# Antibody variants against a DUF4426 domain-containing protein

The target is a DUF4426 domain-containing protein: MRHLLLFCLLLLSFTALAERKVNLAGLEVHYNVFNASYLQKNIAEAAGIMHSSQQAVVNITVLKGGTPTAVTIKGELRDLLGKKTALAFRENHYQGGVYYLAQFPIFQREILRFFIELQETGGAVQRFDFTQEIFPGV

The starting Fv, numbered sequentially along each chain: VH: QVQLVQSGAEVKKPGASVKVSCKASGYTSPYIWYNWMRQAPGQGLEWMGWILVLGSVTKYADKFQGRVTFTLDTSISTAYMELSRLRSDDTAVYYCAREAEHSVSFAYWGQGTLVTVSS VL: DVVMTQSPLSLPVTLGQPASISCRSSQSPDGLLASMFGHWYLQKPGQSPQLLIYKVSDRASGVPDRFSGSGSGTDFTLKISRVEAEDVGVYYCMQFLEASRTFGQGTKLEIK

A model of the two together, with the target as the first chain:
């Protein structure tokens, strides 16, 4: 419990330094992609993530007026040839906040395009994409 | 605030090659996608392919595979399109465009480069 | 190959009247995010194309609210609520499918 809370604070600090975000109709959406082996094993298990150097994780956090906001979320990624992989997001909570994780396999350096659809309750559907280079762990 | 400035008009004979440049100003990153289009006189837009800055990875439309090459010179923020074995039906205005960061849309276009192929 | 079919190809309109242009893809844009792949461009006479509508319904910066986009699956529509003289030009739909892009044939909008 305590390690998961501390990890969420570290993740938020890491994402702020990376400046990977998009603004969509009053929502500030932060996204980050990392190798699952960078998580401590107990933290990965608590988040429902397989701890492996051949797994990567995409993290999505949605803010409205600076406050973490729950959304419905769907996603897919595509490689440069257009091969699709669905992203299965899980909702996670931290001290009244909320964030979303999806994992996918990574066996070699990849350049991937992520397509994300999200919707706040009572709001319009919002969509964006981003490109990310990702590596397997060691 | 991205601007794309293309090289000037060119006249070529059949069988020659042409290389069109597209110089970008403003924001740069490895996650930038350049797309090339052409438009024959009185005709519609035709997509030729893309190049991603990161790794200079390319995709060519099937029609142009084997005749077109996209390259980059990142030191001067310039993308290039070279079309070889030119024919009279390659006469067109050639455009470069740059995708928006968070949508698959061509938010920024060059002014176009007229290439005329005539004997 | 994917084909984008626009209708009509020629659209004479009286100033101040509405106009509608449709675009149909021969393939579904596929998957959960199909509506991200429909875009509209306007090429005014003597100019480069310019982005008008992206992600089916979002207006590009500076585009007046008399322009609207809609659609789902294989069918996309661009509407102009009241045509003005500056709207003259050729309208193209575009779709991103797999790793490729496909334009419609174009719709030439003219004032009667």
């Amino acid at each position: 419990m305590r390690h998961l809370l501390l990890f969420c604070l570290l993740l938020l600090s890491f994402t702020a330094l990376a400046e990977r975000k998009v603004n969509l109709a009053g929502l500030e959406v932060h996204y980050n992609v990392f190798n699952a082996s960078y998580l401590q094993k107990n933290i990965a298990e608590a988040a429902g993530i397989m701890h492996s150097s051949q797994q990567a994780v995409v993290n999505i956090t949605v803010l409205k007026g600076g406050t973490p906001t729950a959304v419905t979320i769907k996603g897919e990624l595509r490689d440069l040839l257009g091969k699709k992989t669905a992203l299965a997001f899980r909702e996670n909570h931290y001290q009244g906040g909320v964030y979303y994780l999806a994992q996918f396999p990574i066996f070699q350096r990849e350049i991937l395009r992520f397509f994300i659809e999200l919707q706040e309750t009572g709001g319009a559907v919002q969509r964006f994409d981003f490109t990310q280079e990702i590596f397997p762990g060691v | 605030q991205v601007q794309l400035v293309q090289s000037g008009a060119e006249v070529k004979k059949p069988g020659a090659s042409v290389k069109v440049s597209c110089k970008a100003s403003g924001y740069t990153s490895p996650y930038i996608w350049y797309n090339w289009m052409r438009q024959a006189p009185g005709q519609g837009l035709e997509w030729m392919g893309w190049i991603l800055v990161l790794g200079s990875v390319t995709k060519y439309a099937d029609k142009f595979q084997g005749r077109v090459t996209f390259t980059l010179d990142t030191s001067i923020s310039t993308a290039y399109m070279e079309l070889s074995r030119l024919r009279s039906d390659d006469t067109a205005v050639y455009y470069c465009a740059r995708e928006a960061e968070h949508s698959v849309s061509f938010a920024y276009w060059g002014q176009g480069t007229l290439v005329t192929v005539s004997s | 190959d994917v084909v984008m079919t626009q209708s009509p190809l020629s659209l004479p309109v009286t100033l101040g009247q509405p106009a509608s242009i449709s675009c149909r893809s021969s393939q579904s844009p596929d998957g959960l995010l199909a509506s991200m792949f429909g875009h509209w461009y306007l090429q005014k006479p003597g100019q480069s194309p310019q982005l008008l509508i992206y992600k089916v319904s979002d207006r590009a910066s500076g585009v007046p609210d008399r322009f609207s986009g809609s659609g789902s699956g294989t069918d996309f529509t661009l509407k102009i609520s009241r045509v003005e003289a500056e709207d003259v030009g050729v309208y193209y739909c575009m779709q991103f499918l797999e790793a490729s892009r496909t334009f419609g044939q174009g719709t030439k909008l003219e004032i009667k």

Nothing here comes from an assay: all structures and effects on binding are a model's predictions.

## Light Glu98 to Asp

The first mutation modeled is light Glu98 to Asp, and it appears to enhance binding. In CDR-L3, the glutamate only grazes target Arg78 and Gly82, whereas aspartate forms a salt bridge with Arg78. The charge is unchanged, so the shorter side chain presumably places it better. This variant becomes the template, the design on which further mutations are made.

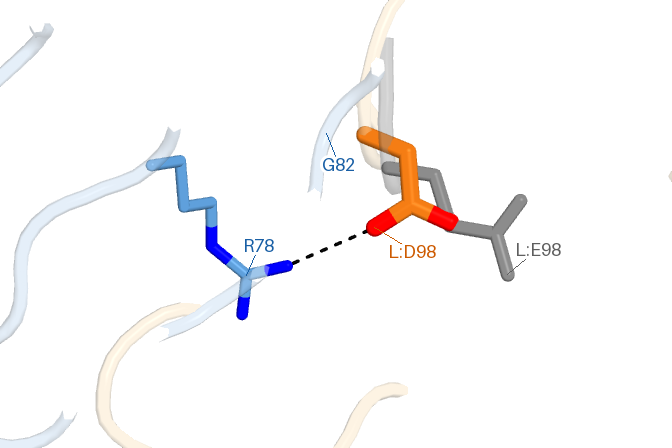
Light Glu98 (gray) to Asp (orange), with target Arg78 and Gly82 in blue. Only one of the repeated predictions is pictured each time, with dashes for its possible hydrogen bonds; some don't hold up in repeat predictions, and the text doesn't count them.

## Light Asp30 to Trp

Upon mutation of light Asp30 to Trp, the complex is predicted to form less readily. This CDR-L1 position trades a salt bridge with target Lys84 for packing against Lys84 and Ala86. The added surface apparently cannot repay the lost ion pair, and the template keeps aspartate.

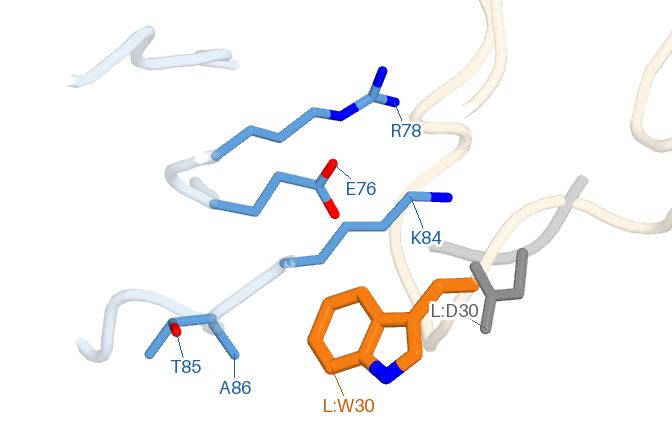
Light Asp30 to Trp, with target Arg78, Lys84 and Ala86.

## Heavy Leu54 to Asp

Were heavy Leu54 to become Asp, the expected result would be a large loss of binding. The CDR-H2 leucine rests against target Ile111 and Glu133. Aspartate instead pairs with target Arg109, while heavy Tyr31 loses its hydrogen bonds to target Gln132 and the Glu133 backbone. Nonpolar packing seems worth more here than a salt bridge, and leucine stays.

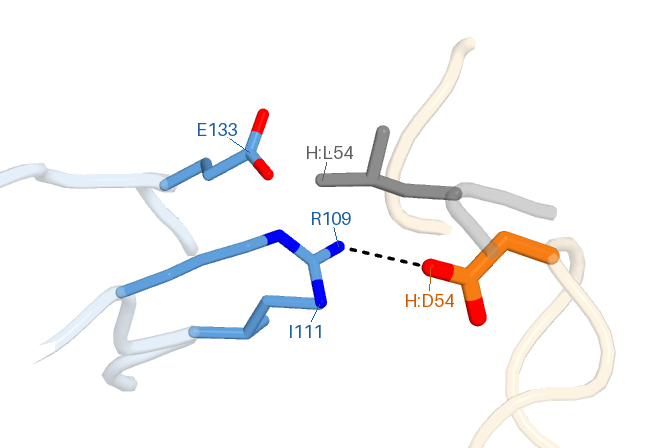
Heavy Leu54 to Asp, with target Arg109, Ile111 and Glu133.

## Heavy Tyr31 to Gln, light Leu33 to Lys

Combining heavy Tyr31 to Gln with light Leu33 to Lys gives a large predicted affinity loss. In the template, the CDR-H1 tyrosine lies against target Arg20, Thr131 and Gln132, and the CDR-L1 leucine against target Arg78 and Phe115. The variant cannot be placed reliably, so its contacts are unknown. Removing the ring or bringing lysine near an arginine could each hurt, and neither mutation is kept.

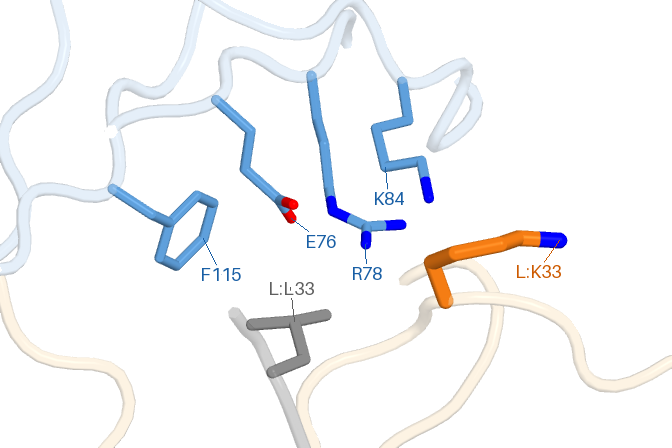
Light Leu33 to Lys, overlaid on the template's pose, with target Arg78 and Phe115.

## Heavy Tyr31 to Phe, light Leu33 to Asp

Modeled together, heavy Tyr31 to Phe and light Leu33 to Asp appear to impair binding severely. Phenylalanine retains the ring without its hydroxyl, and aspartate puts a charge where leucine meets target Phe115. Either might be costly, but no dependable binding geometry emerges to explain the result. The template stands.

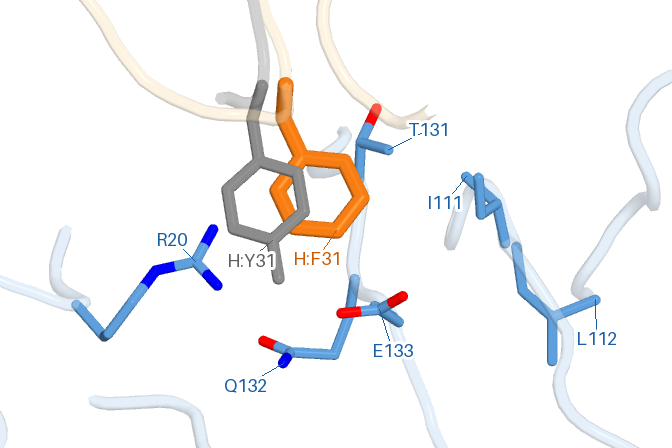
Heavy Tyr31 to Phe, overlaid on the template's pose, with target Arg20, Thr131, Gln132 and Glu133.

## Heavy Trp33 to Ala

With heavy Trp33 cut back to Ala, the complex is predicted to form far less readily. The CDR-H1 tryptophan covers target Leu80, Arg113 and Thr131 and hydrogen-bonds to that threonine. Alanine makes no lasting contact, probably leaving a gap that a new contact between heavy Leu52 and target Leu80 cannot make up for. Tryptophan is retained.

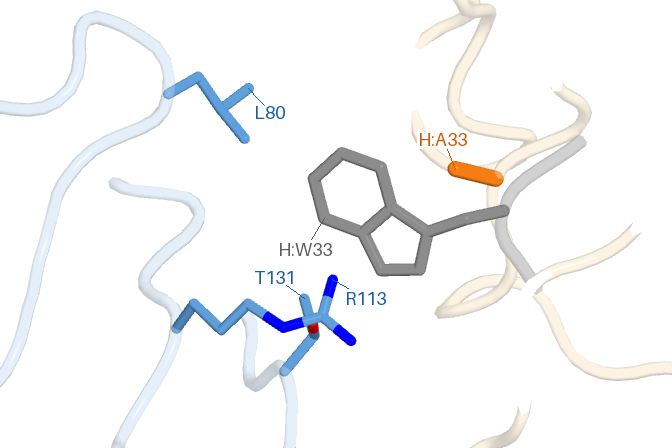
Heavy Trp33 to Ala, with target Leu80, Arg113 and Thr131.

## Light Asp98 to Gly

Changing light Asp98 to Gly would be expected to weaken binding. The salt bridge to target Arg78 disappears, and glycine merely brushes Arg78 and Gly82, as the original glutamate does. This supports the idea that a well-placed carboxylate is what helps, and aspartate stays.

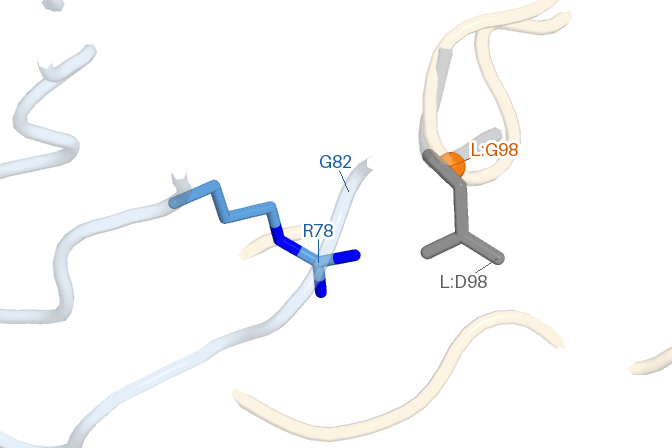
Light Asp98 to Gly, with target Arg78 and Gly82.

## Heavy Tyr31 to Asn, heavy Val104 to Trp

The variant with heavy Tyr31 to Asn and heavy Val104 to Trp drops steeply in predicted affinity. Asparagine touches only target Thr131 and loses the tyrosine's hydrogen bonds. In CDR-H3, tryptophan still meets target Phe115, but presses against target Asp129 without valine's backbone hydrogen bond. Heavy His102 also loses its backbone pairing with that aspartate. Bulk may displace the loop, though the two mutations' effects cannot be separated. Both are dropped.

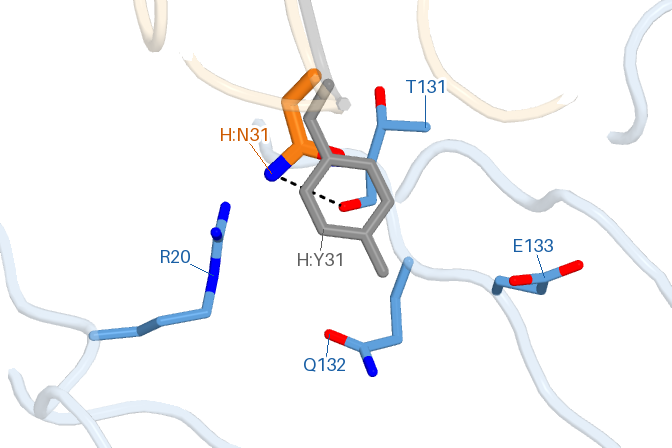
Heavy Tyr31 to Asn, with target Arg20, Thr131, Gln132 and Glu133.

## Light Gly31 to Tyr, light Leu32 to His

Here the model carries light Gly31 to Tyr and light Leu32 to His, and binding appears greatly impaired. In the template's CDR-L1, the glycine skims target Glu76 and Lys84, while the leucine nestles among target Lys74, Gly75, Glu76, Phe115 and Glu117. The variant's placement is uncertain, so crowding by tyrosine and a poor fit of the more polar histidine remain conjectures. The template is unchanged.

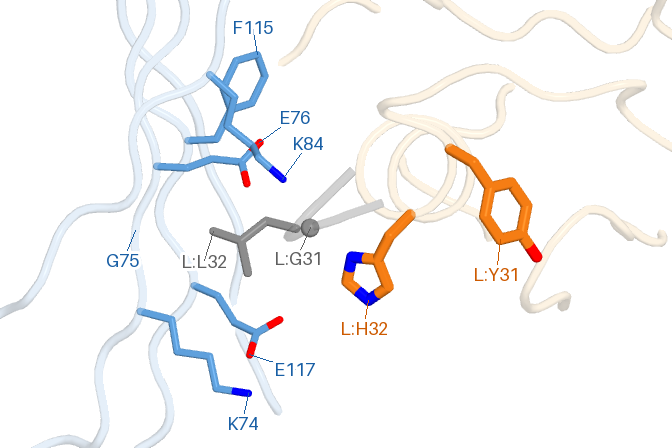
Light Gly31 to Tyr and Leu32 to His, overlaid on the template's pose, with target Lys74, Glu76, Lys84 and Phe115.

## Heavy Val104 to Thr, light Ser35 to Asp

Upon mutation of heavy Val104 to Thr and light Ser35 to Asp, the complex is predicted to form more readily. Threonine, close to valine in shape, preserves the contact with target Phe115 and the backbone hydrogen bond to target Asp129. In CDR-L1, aspartate turns a hydrogen bond with target Arg127 into a salt bridge. That is a plausible source of the gain, although neither mutation is tested alone. Both enter the template.

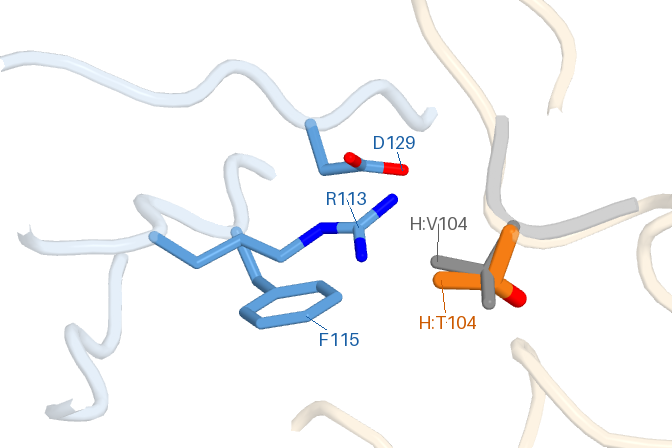
Heavy Val104 to Thr, with target Arg113, Phe115 and Asp129.

## Heavy Tyr31 to Phe, light Leu97 to Pro

Were the binder to take on heavy Tyr31 to Phe and light Leu97 to Pro, the predicted result would be a loss of binding. Phenylalanine still lies against target Arg20, Thr131 and Gln132, but the hydrogen bonds to Gln132 and the Glu133 backbone are gone. In CDR-L3, leucine has no stable target contact and proline hardly any, yet neighboring light Phe96 leaves target Phe115. The missing hydroxyl, an altered loop or both could be responsible, and neither mutation is kept.

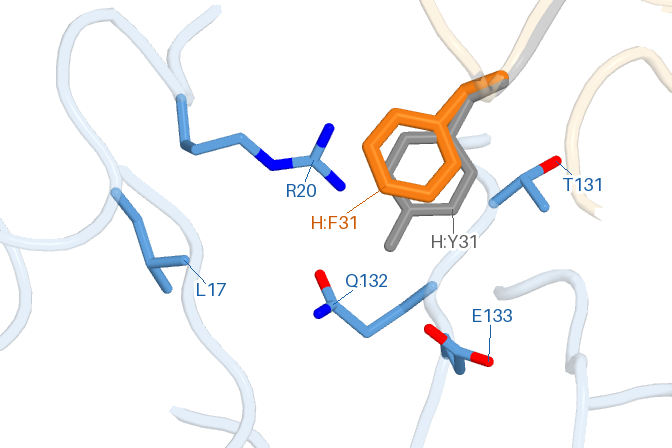
Heavy Tyr31 to Phe, with target Leu17, Arg20, Thr131, Gln132 and Glu133.

## Heavy Ser103 to Thr, light Leu33 to His

Pairing heavy Ser103 to Thr with light Leu33 to His lowers predicted affinity. The new CDR-H3 threonine keeps serine's backbone hydrogen bond to target Asp129, but heavy Thr104 loses its own. Histidine retains leucine's contact with target Phe115 and adds target Glu76. Branching may disturb the heavy loop, or histidine may suit the aromatic patch less well. The template stands.

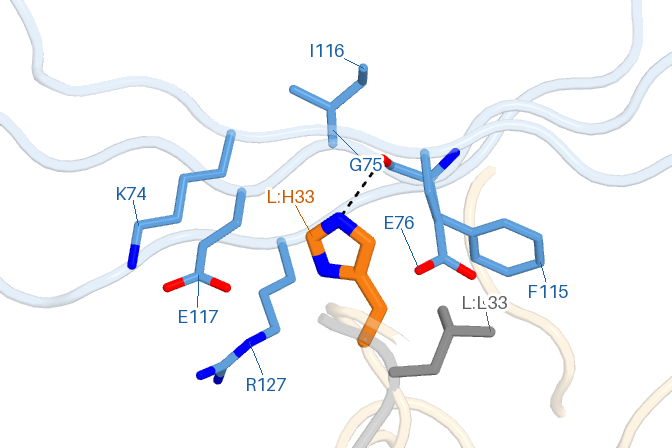
Light Leu33 to His, with target Glu76, Phe115 and Glu117.

## Heavy Phe106 to Leu, light Phe37 to Gly

What is modeled in this case is heavy Phe106 to Leu with light Phe37 to Gly, and it appears to enhance binding. Neither position, in CDR-H3 and CDR-L1 respectively, holds a steady target contact in the template or the variant, so direct contacts do not explain the gain. Elsewhere, light Asp30 gains a salt bridge with target Arg78 and light Leu32 settles against target Glu76, while heavy Trp33 and light Phe96 lose some packing. Smaller side chains may let the loops readjust. Both mutations are carried forward.

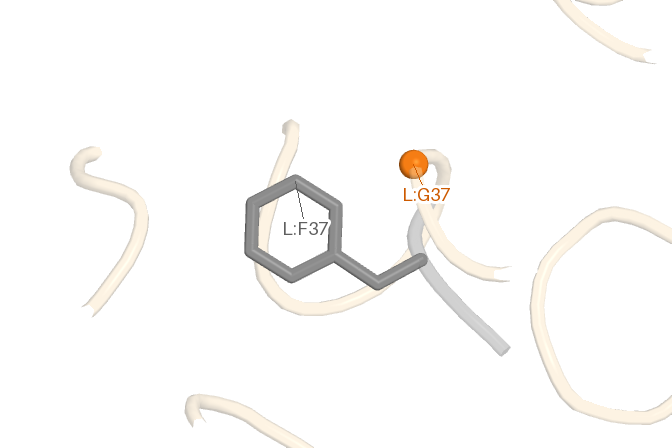
Light Phe37 to Gly, with no target residue near enough to draw.

## Heavy Trp33 to Phe

With heavy Trp33 changed to Phe, the complex is predicted to form about as readily. Phenylalanine keeps the packing against target Leu80 and Thr131, adds target Arg113 and gives up the hydrogen bond to Thr131. Set beside the alanine variant, this suggests that aromatic bulk matters more than that bond. The template keeps tryptophan.

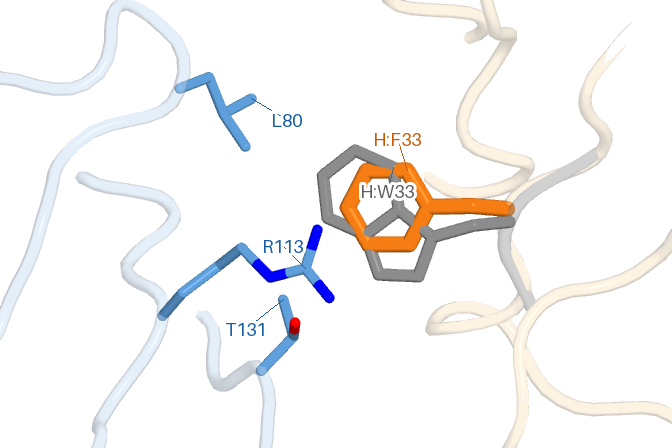
Heavy Trp33 to Phe, with target Leu80, Arg113 and Thr131.

## Heavy Glu99 to Tyr, light Lys55 to Arg

Taking on heavy Glu99 to Tyr and light Lys55 to Arg would be expected to weaken binding sharply. In the template, the CDR-H3 glutamate forms a salt bridge with target Arg113, and the CDR-L2 lysine hydrogen-bonds to the backbone of target Arg127. Tyrosine cannot supply that negative charge, but with two mutations and no trustworthy model of the complex, the cause stays open. Neither is retained.

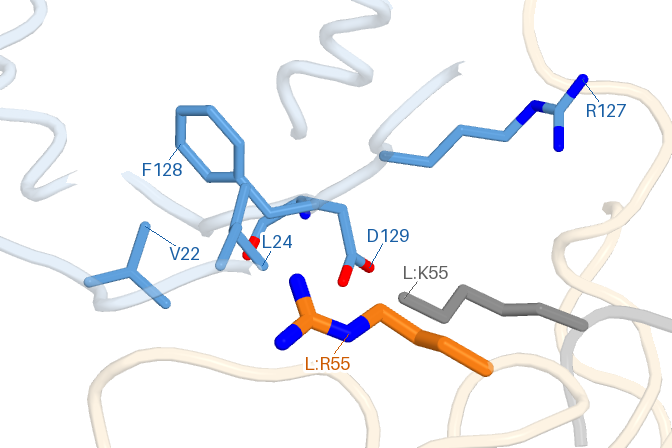
Light Lys55 to Arg, with target Arg127, Phe128 and Asp129.

## Heavy Thr104 to Glu

The heavy Thr104 to Glu variant shows a large predicted affinity loss. Glutamate keeps threonine's contacts and adds salt bridges with target Arg78 and Arg113, so its own contacts do not explain the result. Around it, heavy Trp50 leaves target Leu80, and backbone hydrogen bonds are lost from heavy Ser103 to target Asp129 and from light Asp30 to target Arg78. Accommodating a longer, charged side chain may cost more than its ion pairs return. Threonine stays.

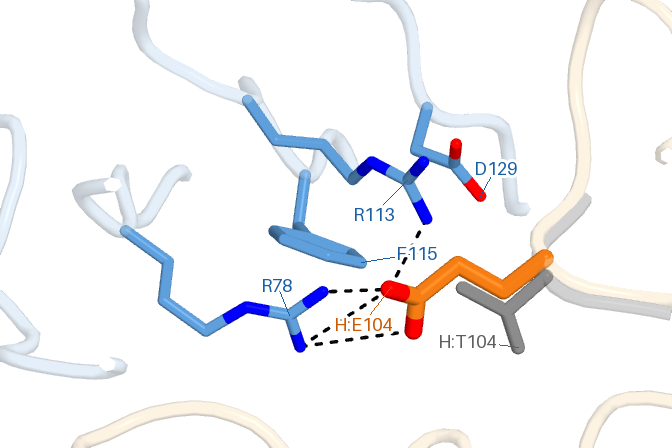
Heavy Thr104 to Glu, with target Arg78, Arg113, Phe115 and Asp129.

## The final template

The best design carries light Glu98 to Asp, Ser35 to Asp and Phe37 to Gly, with heavy Val104 to Thr and Phe106 to Leu. It is predicted to bind far better than the start, and its interface is modeled with confidence.

Its sequence: VH: QVQLVQSGAEVKKPGASVKVSCKASGYTSPYIWYNWMRQAPGQGLEWMGWILVLGSVTKYADKFQGRVTFTLDTSISTAYMELSRLRSDDTAVYYCAREAEHSTSLAYWGQGTLVTVSS VL: DVVMTQSPLSLPVTLGQPASISCRSSQSPDGLLADMGGHWYLQKPGQSPQLLIYKVSDRASGVPDRFSGSGSGTDFTLKISRVEAEDVGVYYCMQFLDASRTFGQGTKLEIK

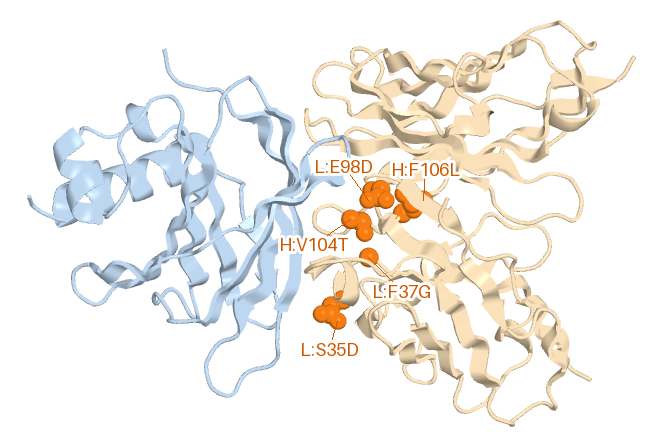
The final complex, with the target pale blue, the binder pale orange and side chains that differ from the start as orange spheres.

On the heavy chain, the predictions favor tyrosine at 31 for hydrogen bonds to target Gln132 and Glu133, an aromatic ring at 33 against target Leu80, and leucine at 54 against target Ile111. They also favor a compact residue at heavy 104, with the backbone of heavy 102 to 104 bonded to target Asp129, and glutamate at heavy 99 opposite target Arg113.

On the light chain, they favor nonpolar Leu32 and Leu33 which, with the untested Met36, surround target Phe115. Aspartates suit light 30, 35 and 98, near target Lys84, Arg127 and Arg78, although in the final complex it is light Asp30 that pairs with Arg78. The preferences at heavy 31 and 99 and light 32, 33 and 35 rest on paired mutations and are less certain.

The predictions argue against stripping away aromatic bulk, swapping packed leucines for polar residues, or putting a long or bulky side chain at heavy 104. A new salt bridge appears to help this interface only when the surrounding packing and hydrogen bonds largely survive.